Nanobody mutations against an HNH nuclease domain-containing protein

The target is an HNH nuclease domain-containing protein from Bacteroidales.

Target sequence: MLFFSIFDETIHLVRKQLNEFNTLMNLELKDIAWNAAIIVDEYSPDRIRKDACGAWIAYDDFNNKESMFGWEIDHVYPTSRLNMMGIPRKLWNHPLNIRAMHWKNNFSKANSFPQYTSAVVDCGFTNMEQNSVFWVSEELQDELNRLFKIR

Starting nanobody, numbered sequentially along the chain: QVQLQESGGGLVQAGGSLRLSCATSTHLSSFNAVAWFRQAPGKEREFVAVLAIIFGKTDYANSVKNRFTISRDNAKNTVYLQMNSLKPEDTAVYYCAASTKPGLPTSPEDYDNWGQGTQVTVSS

The two are predicted to dock like this:
Amino acid sequence: MLFFSIFDETIHLVRKQLNEFNTLMNLELKDIAWNAAIIVDEYSPDRIRKDACGAWIAYDDFNNKESMFGWEIDHVYPTSRLNMMGIPRKLWNHPLNIRAMHWKNNFSKANSFPQYTSAVVDCGFTNMEQNSVFWVSEELQDELNRLFKIR
Amino acid sequence: QVQLQESGGGLVQAGGSLRLSCATSTHLSSFNAVAWFRQAPGKEREFVAVLAIIFGKTDYANSVKNRFTISRDNAKNTVYLQMNSLKPEDTAVYYCAASTKPGLPTSPEDYDNWGQGTQVTVSS
Repeated sequence: MLFFSIFDETIHLVRKQLNEFNTLMNLELKDIAWNAAIIVDEYSPDRIRKDACGAWIAYDDFNNKESMFGWEIDHVYPTSRLNMMGIPRKLWNHPLNIRAMHWKNNFSKANSFPQYTSAVVDCGFTNMEQNSVFWVSEELQDELNRLFKIR
Repeated sequence: QVQLQESGGGLVQAGGSLRLSCATSTHLSSFNAVAWFRQAPGKEREFVAVLAIIFGKTDYANSVKNRFTISRDNAKNTVYLQMNSLKPEDTAVYYCAASTKPGLPTSPEDYDNWGQGTQVTVSS
């Protein structure tokens, strides 16, 4: 009886600590990704920025697909391709490989690299649907290739 | 389905104040703009105030400038209309509406989501 009670409390504590660690990791990655987003002089860089496609994103709408300004962490080099290449998961979230992307643009990009297509772009005080072609810069492509030992 | 619910209407004497609330069933940032319109008996629905949700910009009908203030509480998914120095001419059913169209739209045709309205009556 007492033996099982102590064991159950230990399992609960371990699960709680793992959940807290995962939350802290996600918050750190959130801010790393956000800080890579484009600053617009007229607005607070802590509240509003633009993604690489020029779409407006709002800091408080992280992972909010109900928002017209919601955004997600984008893996510049797609994790599906890194997984197939056998690259260790701990490298996938290297700061060079993460950025903030509007959730519709992230969905449109999917597993594309180094070329991808937007779903939304800036339109005054909002975003509008527009399919435009974008490229990861040659410099970032080279840095990611070295990081992941491609070539 | 998005739902908008107005509250805070009632009877008030001229010179008094009321605050209307518009609670939404979703995050306010699912819209570009939230606005208040009003309709007096026998008249068309007219623009009162609009708020651009993320950017914070506002616009007001000339008849209510400096008396009415539109604001929001993102935590409660609620937009407010503070109405001060009320006049009998402000008597109407007040509607909350939401739009995904750009800018600060002031025409009812620009709004896809509407509340059911709340009555404001200003006695002389």

All structures and effects here are computed predictions, and none has been confirmed by experiment.

1. In the binder, Ala33 in CDR1 has no steady contact, while Phe55 in CDR2 lies against the target's Tyr43, Ile48, Trp56, Phe69 and Phe125. Do A33I and F55P together weaken or strengthen the association? They are predicted to strengthen it, and this variant becomes the working design. Ile33 grazes the target's Thr126, and Pro55 keeps Tyr43, Trp56 and Phe125. The binder's Ile53 and Ile54 gain the target's Phe69 and Trp56 respectively, so CDR2 may sit more snugly, but neither mutation can take the credit alone.

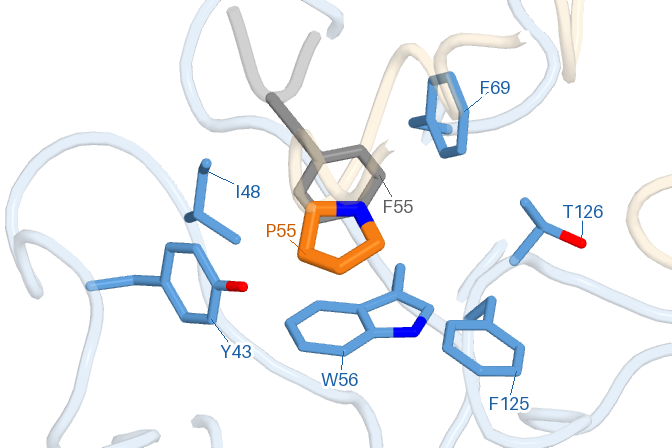
F55P near the target's Tyr43, Trp56 and Phe125, with the old side chain gray, the new one orange and target residues blue. Here and below, any dashes link polar atoms that lie close in one sampled model; the text counts only contacts that most of the models share.

2. The binder's Thr100, in CDR3, rests on the target's Met68. After T100W, how well does this nanobody bind? Probably far less well, by the prediction. The variant cannot be placed reliably on the target, and the likely explanation is that an indole ring needs more room than threonine leaves.

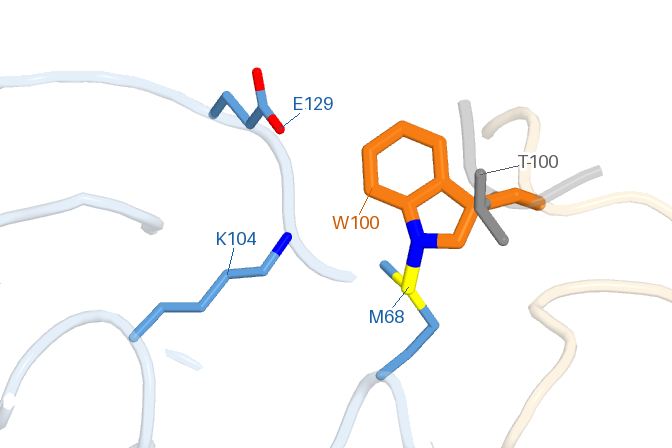
T100W with the target's Met68, Lys104 and Glu129.

3. The binder's Ser29, in CDR1, hydrogen-bonds to the target's Asp61 and Ser67, touches Phe69 and makes a backbone-to-backbone bond with Met68. Does S29N gain or lose affinity? It gains predicted affinity and is carried forward. Asn29 gives up the Ser67 bond but keeps the rest, and now also nestles against Asp61. The slightly longer amide plausibly fills the space better while still donating a hydrogen bond to the carboxylate.

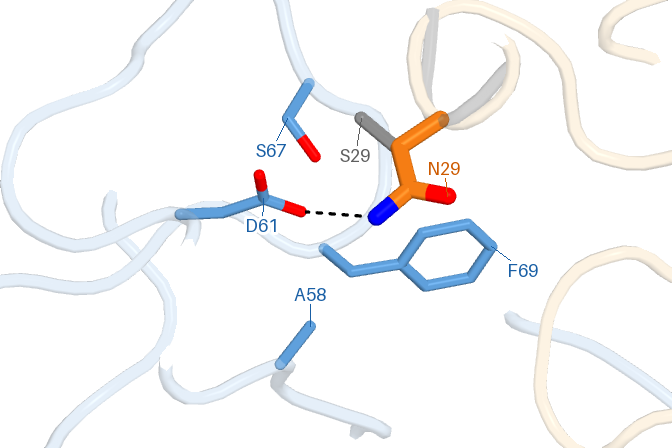
S29N among the target's Ala58, Asp61, Ser67 and Phe69.

4. The binder's new Asn29 holds the target's Asp61, Met68 and Phe69. Is N29F good or bad for binding? Very bad, in the prediction, and no dependable binding arrangement emerges. Phenylalanine cannot hydrogen-bond to Asp61 through its side chain, and its ring probably crowds a site that accepts serine and asparagine.

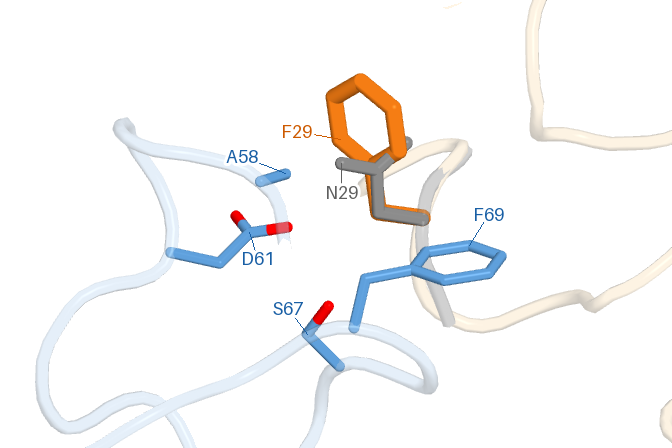
N29F laid onto the earlier design's pose, with the target's Asp61, Ser67 and Phe69.

5. Near Asn29 and its bond to the target's Asp61, the binder's Phe31 only brushes the target's Met68 and Phe69. Would N29Y with F31Y leave the nanobody binding any differently? Yes, it is expected to bind far more weakly, and its position on the target is uncertain. Bulk at 29 would fit step 4, though the two tyrosines cannot be judged separately.

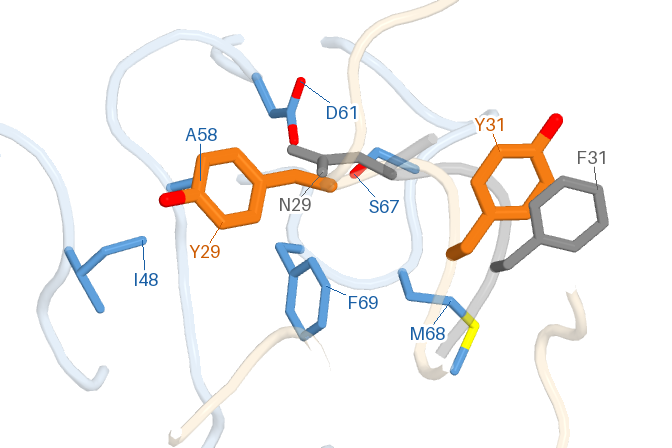
N29Y and F31Y with the target's Asp61, Met68 and Phe69.

6. The binder's Asn32, in CDR1, leans on the target's Thr126 and hydrogen-bonds to the backbone of Asn127. How does N32E alter the interaction? The predicted interaction is greatly diminished. Glu32 loses both partners and just skims the target's Phe69. Asparagine can donate a hydrogen bond where charged glutamate cannot, and the charge may also be unwelcome on this largely nonpolar surface.

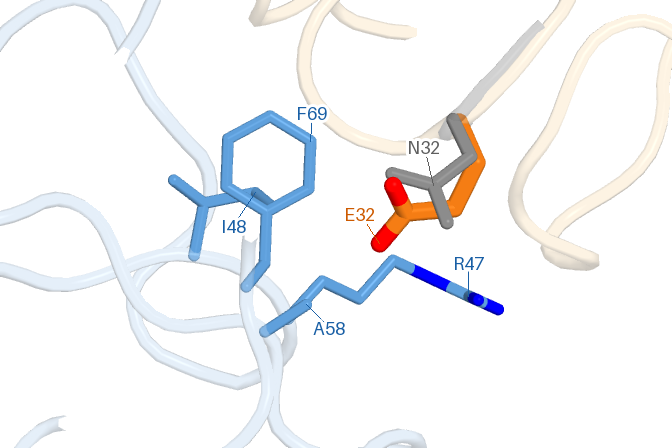
N32E, with the old binder laid onto the new pose, near the target's Arg47, Ile48 and Phe69.

7. The binder's Phe31 lightly touches the target's Met68 and Phe69, and Asn32 holds Thr126 and Asn127. Do F31V and N32F weaken or strengthen the association? They are predicted to weaken it sharply, leaving no trustworthy placement. Phenylalanine at 32 lacks the amide's hydrogen bonding, but shrinking residue 31 could also unsettle the loop.

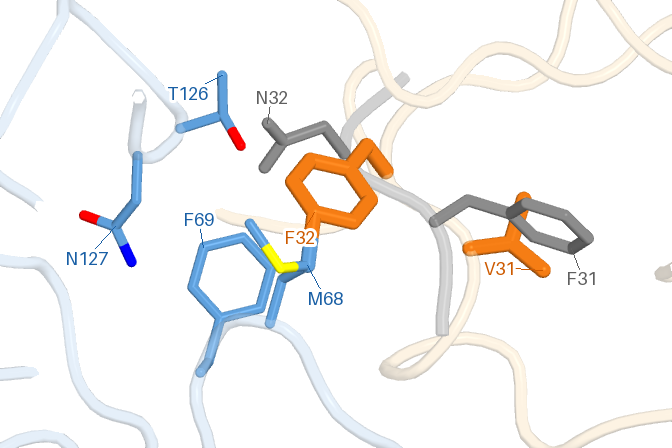
F31V and N32F with the target's Met68, Phe69, Thr126 and Asn127.

8. In the working design, Pro55 sits against the target's Tyr43 and Trp56. After P55R, how well does the nanobody bind? Probably far less well, the prediction says. Yet Arg55 keeps both neighbours, adds the target's Phe125, and hydrogen-bonds to Tyr43 and the backbone of Gly124, while the binder's Lys57 loses its own bond to that backbone. These contacts do not explain the drop; losing proline's rigidity might.

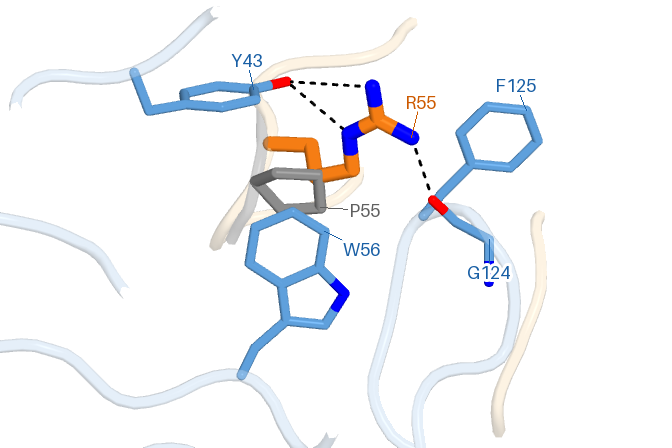
P55R with the target's Tyr43, Trp56, Gly124 and Phe125.

9. The binder's Ile54, in CDR2, lies among the target's Ile48, Trp56 and Phe69. Does I54L gain or lose affinity? It gains computed affinity and becomes the working design. Leu54 keeps those partners and reaches the target's Ile57 and Ala58. Leucine branches farther from the backbone, which probably lets it reach deeper into this hydrophobic patch. The binder's Pro55 and Pro102 also pick up the target's Phe125 and Cys123 respectively. Lys57's bond to the target's Gly124 disappears, so it seems dispensable.

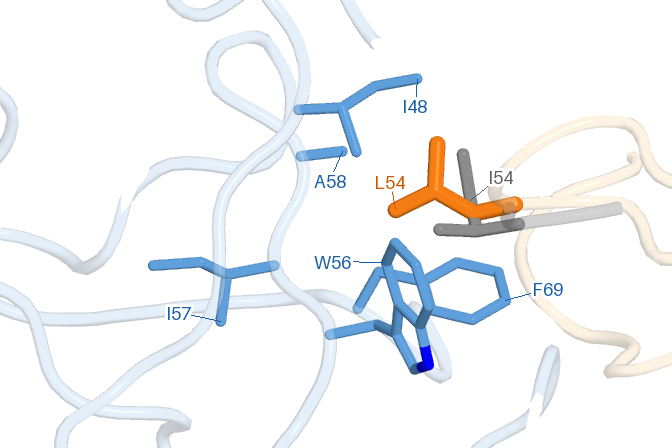
I54L among the target's Ile48, Trp56, Ile57, Ala58 and Phe69.

10. The binder's Lys57, in CDR2, lies along the target's Phe125. Is K57W good or bad for binding? The prediction is very bad, with no settled position for the nanobody. A flexible lysine can lay its carbon chain over a ring and keep its charge in water, a fit that rigid tryptophan may be unable to copy.

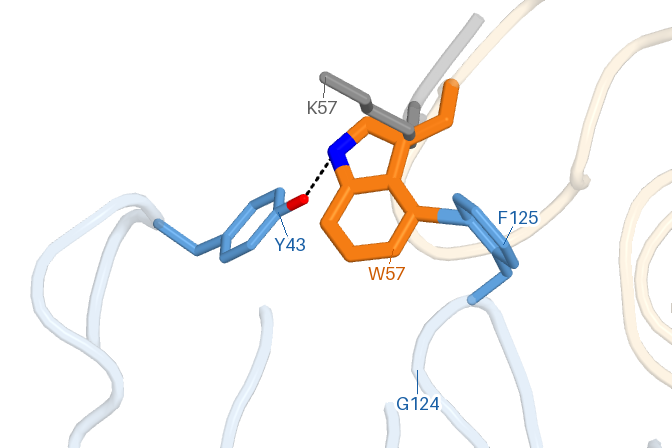
K57W with the target's Tyr43, Gly124 and Phe125.

11. Would K57F, at that same contact with the target's Phe125, leave the nanobody binding any differently? Yes, far more weakly in the model. The binder's Phe57 touches the target's Gly124 and Phe125, but Gly103 in CDR3 loses its backbone hydrogen bond to the target's Thr126. With step 10, this suggests that a ring at 57 disturbs the surrounding fit.

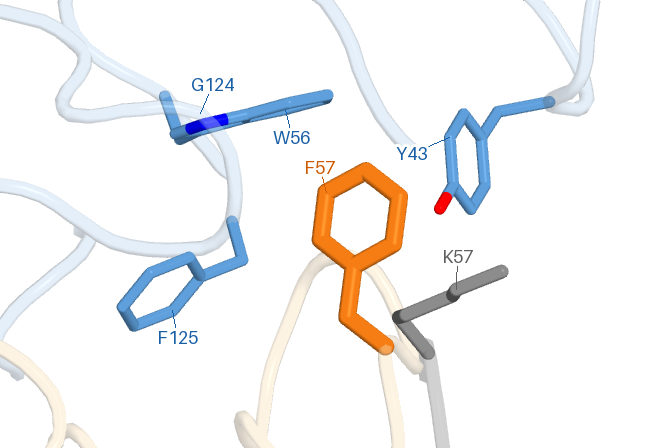
K57F with the target's Tyr43, Trp56, Gly124 and Phe125.

12. The binder's Pro55 now meets the target's Tyr43, Trp56 and Phe125. How does P55L alter the interaction? It diminishes the modelled interaction. Leu55 keeps those contacts and adds the target's Ile48, but its neighbours pay: Ile53 loses the target's Phe69, and Leu54 loses Ile57 and Ala58. Proline may matter for how it positions the residues beside it.

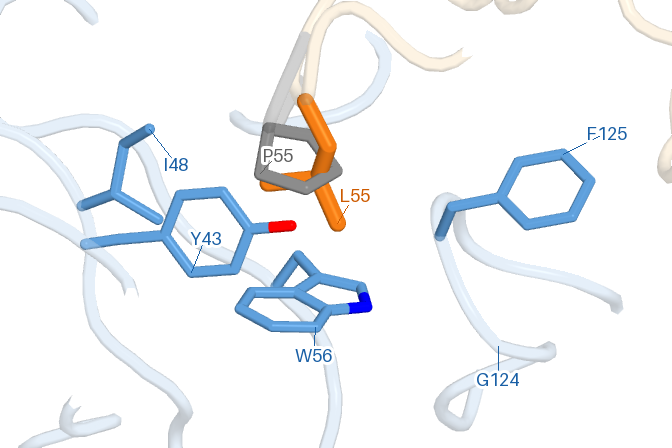
P55L with the target's Tyr43, Ile48, Trp56 and Phe125.

13. The binder's Ala52, in CDR2, touches the target's Phe125. Does A52F weaken or strengthen the association? It is predicted to weaken it. Phe52 also reaches the target's Thr126, and nearby contacts are reshuffled. The binder's Asn32 trades its bond to the target's Asn127 backbone for one to Thr126, Thr100 leaves Met68, and Pro102 moves from Cys123 to Met68 and Glu129. The larger side chain seems to displace the other loops.

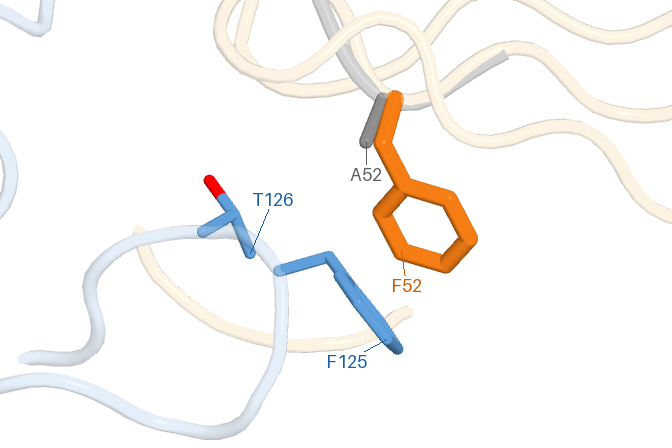
A52F with the target's Phe125 and Thr126.

14. The binder's Asn29 bonds to the target's Asp61 and Met68, while Ile33 only grazes Thr126. After N29F and I33Y, how well does the nanobody bind? Probably far less well, according to a prediction that cannot place it with confidence. N29F alone did the same in step 4, so we learn little about Tyr33 except that it offers no rescue.

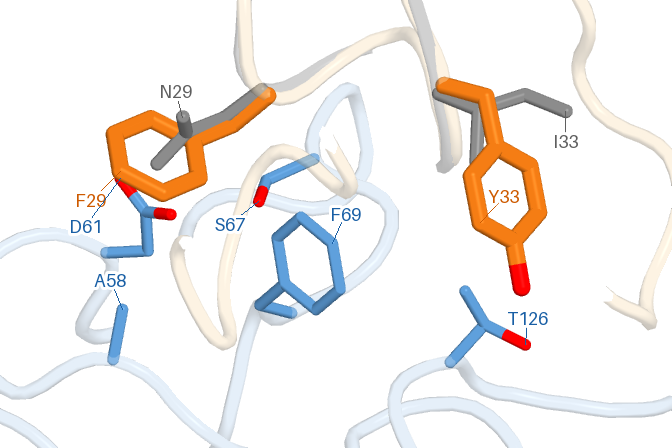
N29F and I33Y laid onto the earlier design's pose, with the target's Asp61, Phe69 and Thr126.

15. Back at the binder's Pro55, against the target's Tyr43, Trp56 and Phe125, does P55W gain or lose affinity? It loses a great deal of predicted affinity. Trp55 hydrogen-bonds to Tyr43 and keeps Phe125 but leaves Trp56, and the binder's Ala52 and Ile53 come away from the target's Phe125 and Phe69 respectively. As with leucine, replacing proline appears to unseat CDR2.

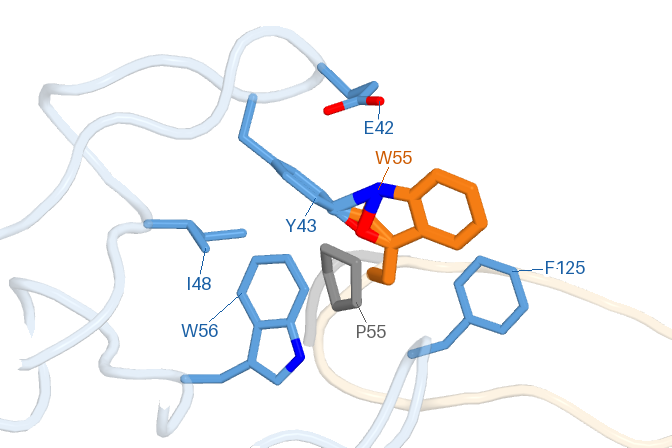
P55W with the target's Tyr43, Ile48, Trp56 and Phe125.

16. The binder's Asn32 touches the target's Met68 and Thr126 and bonds to the Asn127 backbone, while Pro55 meets Tyr43, Trp56 and Phe125. Are N32K and P55L together good or bad for binding? Very bad, as computed. Both new residues keep the old contacts, though the binder's Ile53, Leu54 and Pro102 lose the target's Phe69, Ile57 and Cys123 respectively. P55L alone cost less, so lysine probably adds a penalty, perhaps for confining a charge at the interface.

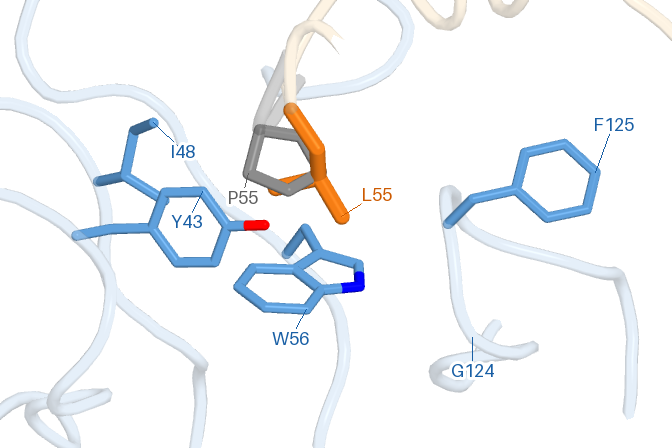
P55L with the target's Tyr43, Trp56 and Phe125.

17. The binder's Ile53 rests on the target's Phe69, and Lys57 on Phe125. Would I53F with K57T leave the nanobody binding any differently? Yes, it is predicted to bind more weakly. Phe53 adds the target's Ile48 and Ala58, Thr57 has no lasting contact, and the nanobody shifts. The binder's His27 gains bonds to the target's Asn64 and Glu66, but Asn32 and Ala52 let go of the stretch from Phe125 to Asn127. Either mutation could be responsible.

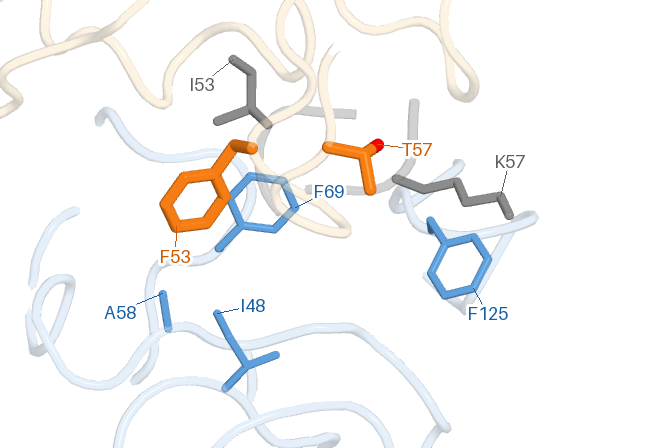
I53F and K57T with the target's Ile48, Ala58, Phe69 and Phe125.

The best design is the one from step 9, carrying S29N, A33I, I54L and F55P. Its interface is modelled with confidence, and it is predicted to bind far better than the starting nanobody.

Final sequence: QVQLQESGGGLVQAGGSLRLSCATSTHLNSFNIVAWFRQAPGKEREFVAVLAILPGKTDYANSVKNRFTISRDNAKNTVYLQMNSLKPEDTAVYYCAASTKPGLPTSPEDYDNWGQGTQVTVSS

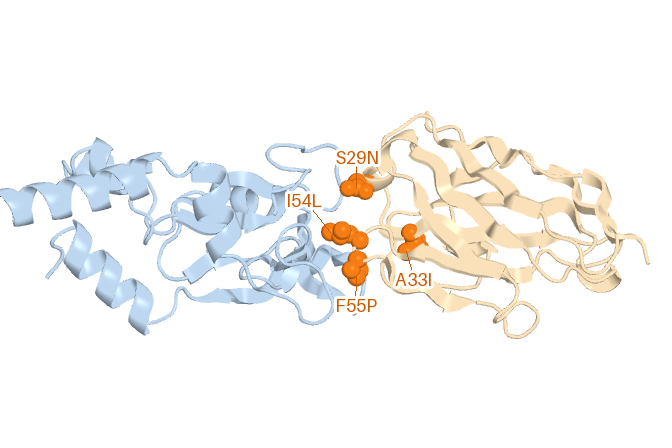
The final complex, with the target pale blue, the binder pale orange and side chains that differ from the start as orange spheres.

What does this target want from a binder? The predictions favor a compact, hydrophobic CDR2 tip: Ile53 on the target's Phe69, Leu54 reaching Ile48, Trp56, Ile57, Ala58 and Phe69, and Pro55 against Tyr43, Trp56 and Phe125. On either side, the binder's small Ala52 and flexible Lys57 share the target's Phe125.

In CDR1 they favor modest, neutral hydrogen-bonding side chains, with Asn29 at the target's Asp61 and Asn32 at the Asn127 backbone. CDR3 completes the interface with Thr100 on the target's Met68, Pro102 on Cys123 and Met128, and the Gly103 backbone bonded to Thr126.

The predictions argue against aromatic rings at binder positions 29, 52 and 57, tryptophan at 100, a charge at 32, and exchanging Pro55 for arginine, leucine or tryptophan. They favor close fit over bulk, since a larger side chain here often gains a contact while its neighbours lose theirs.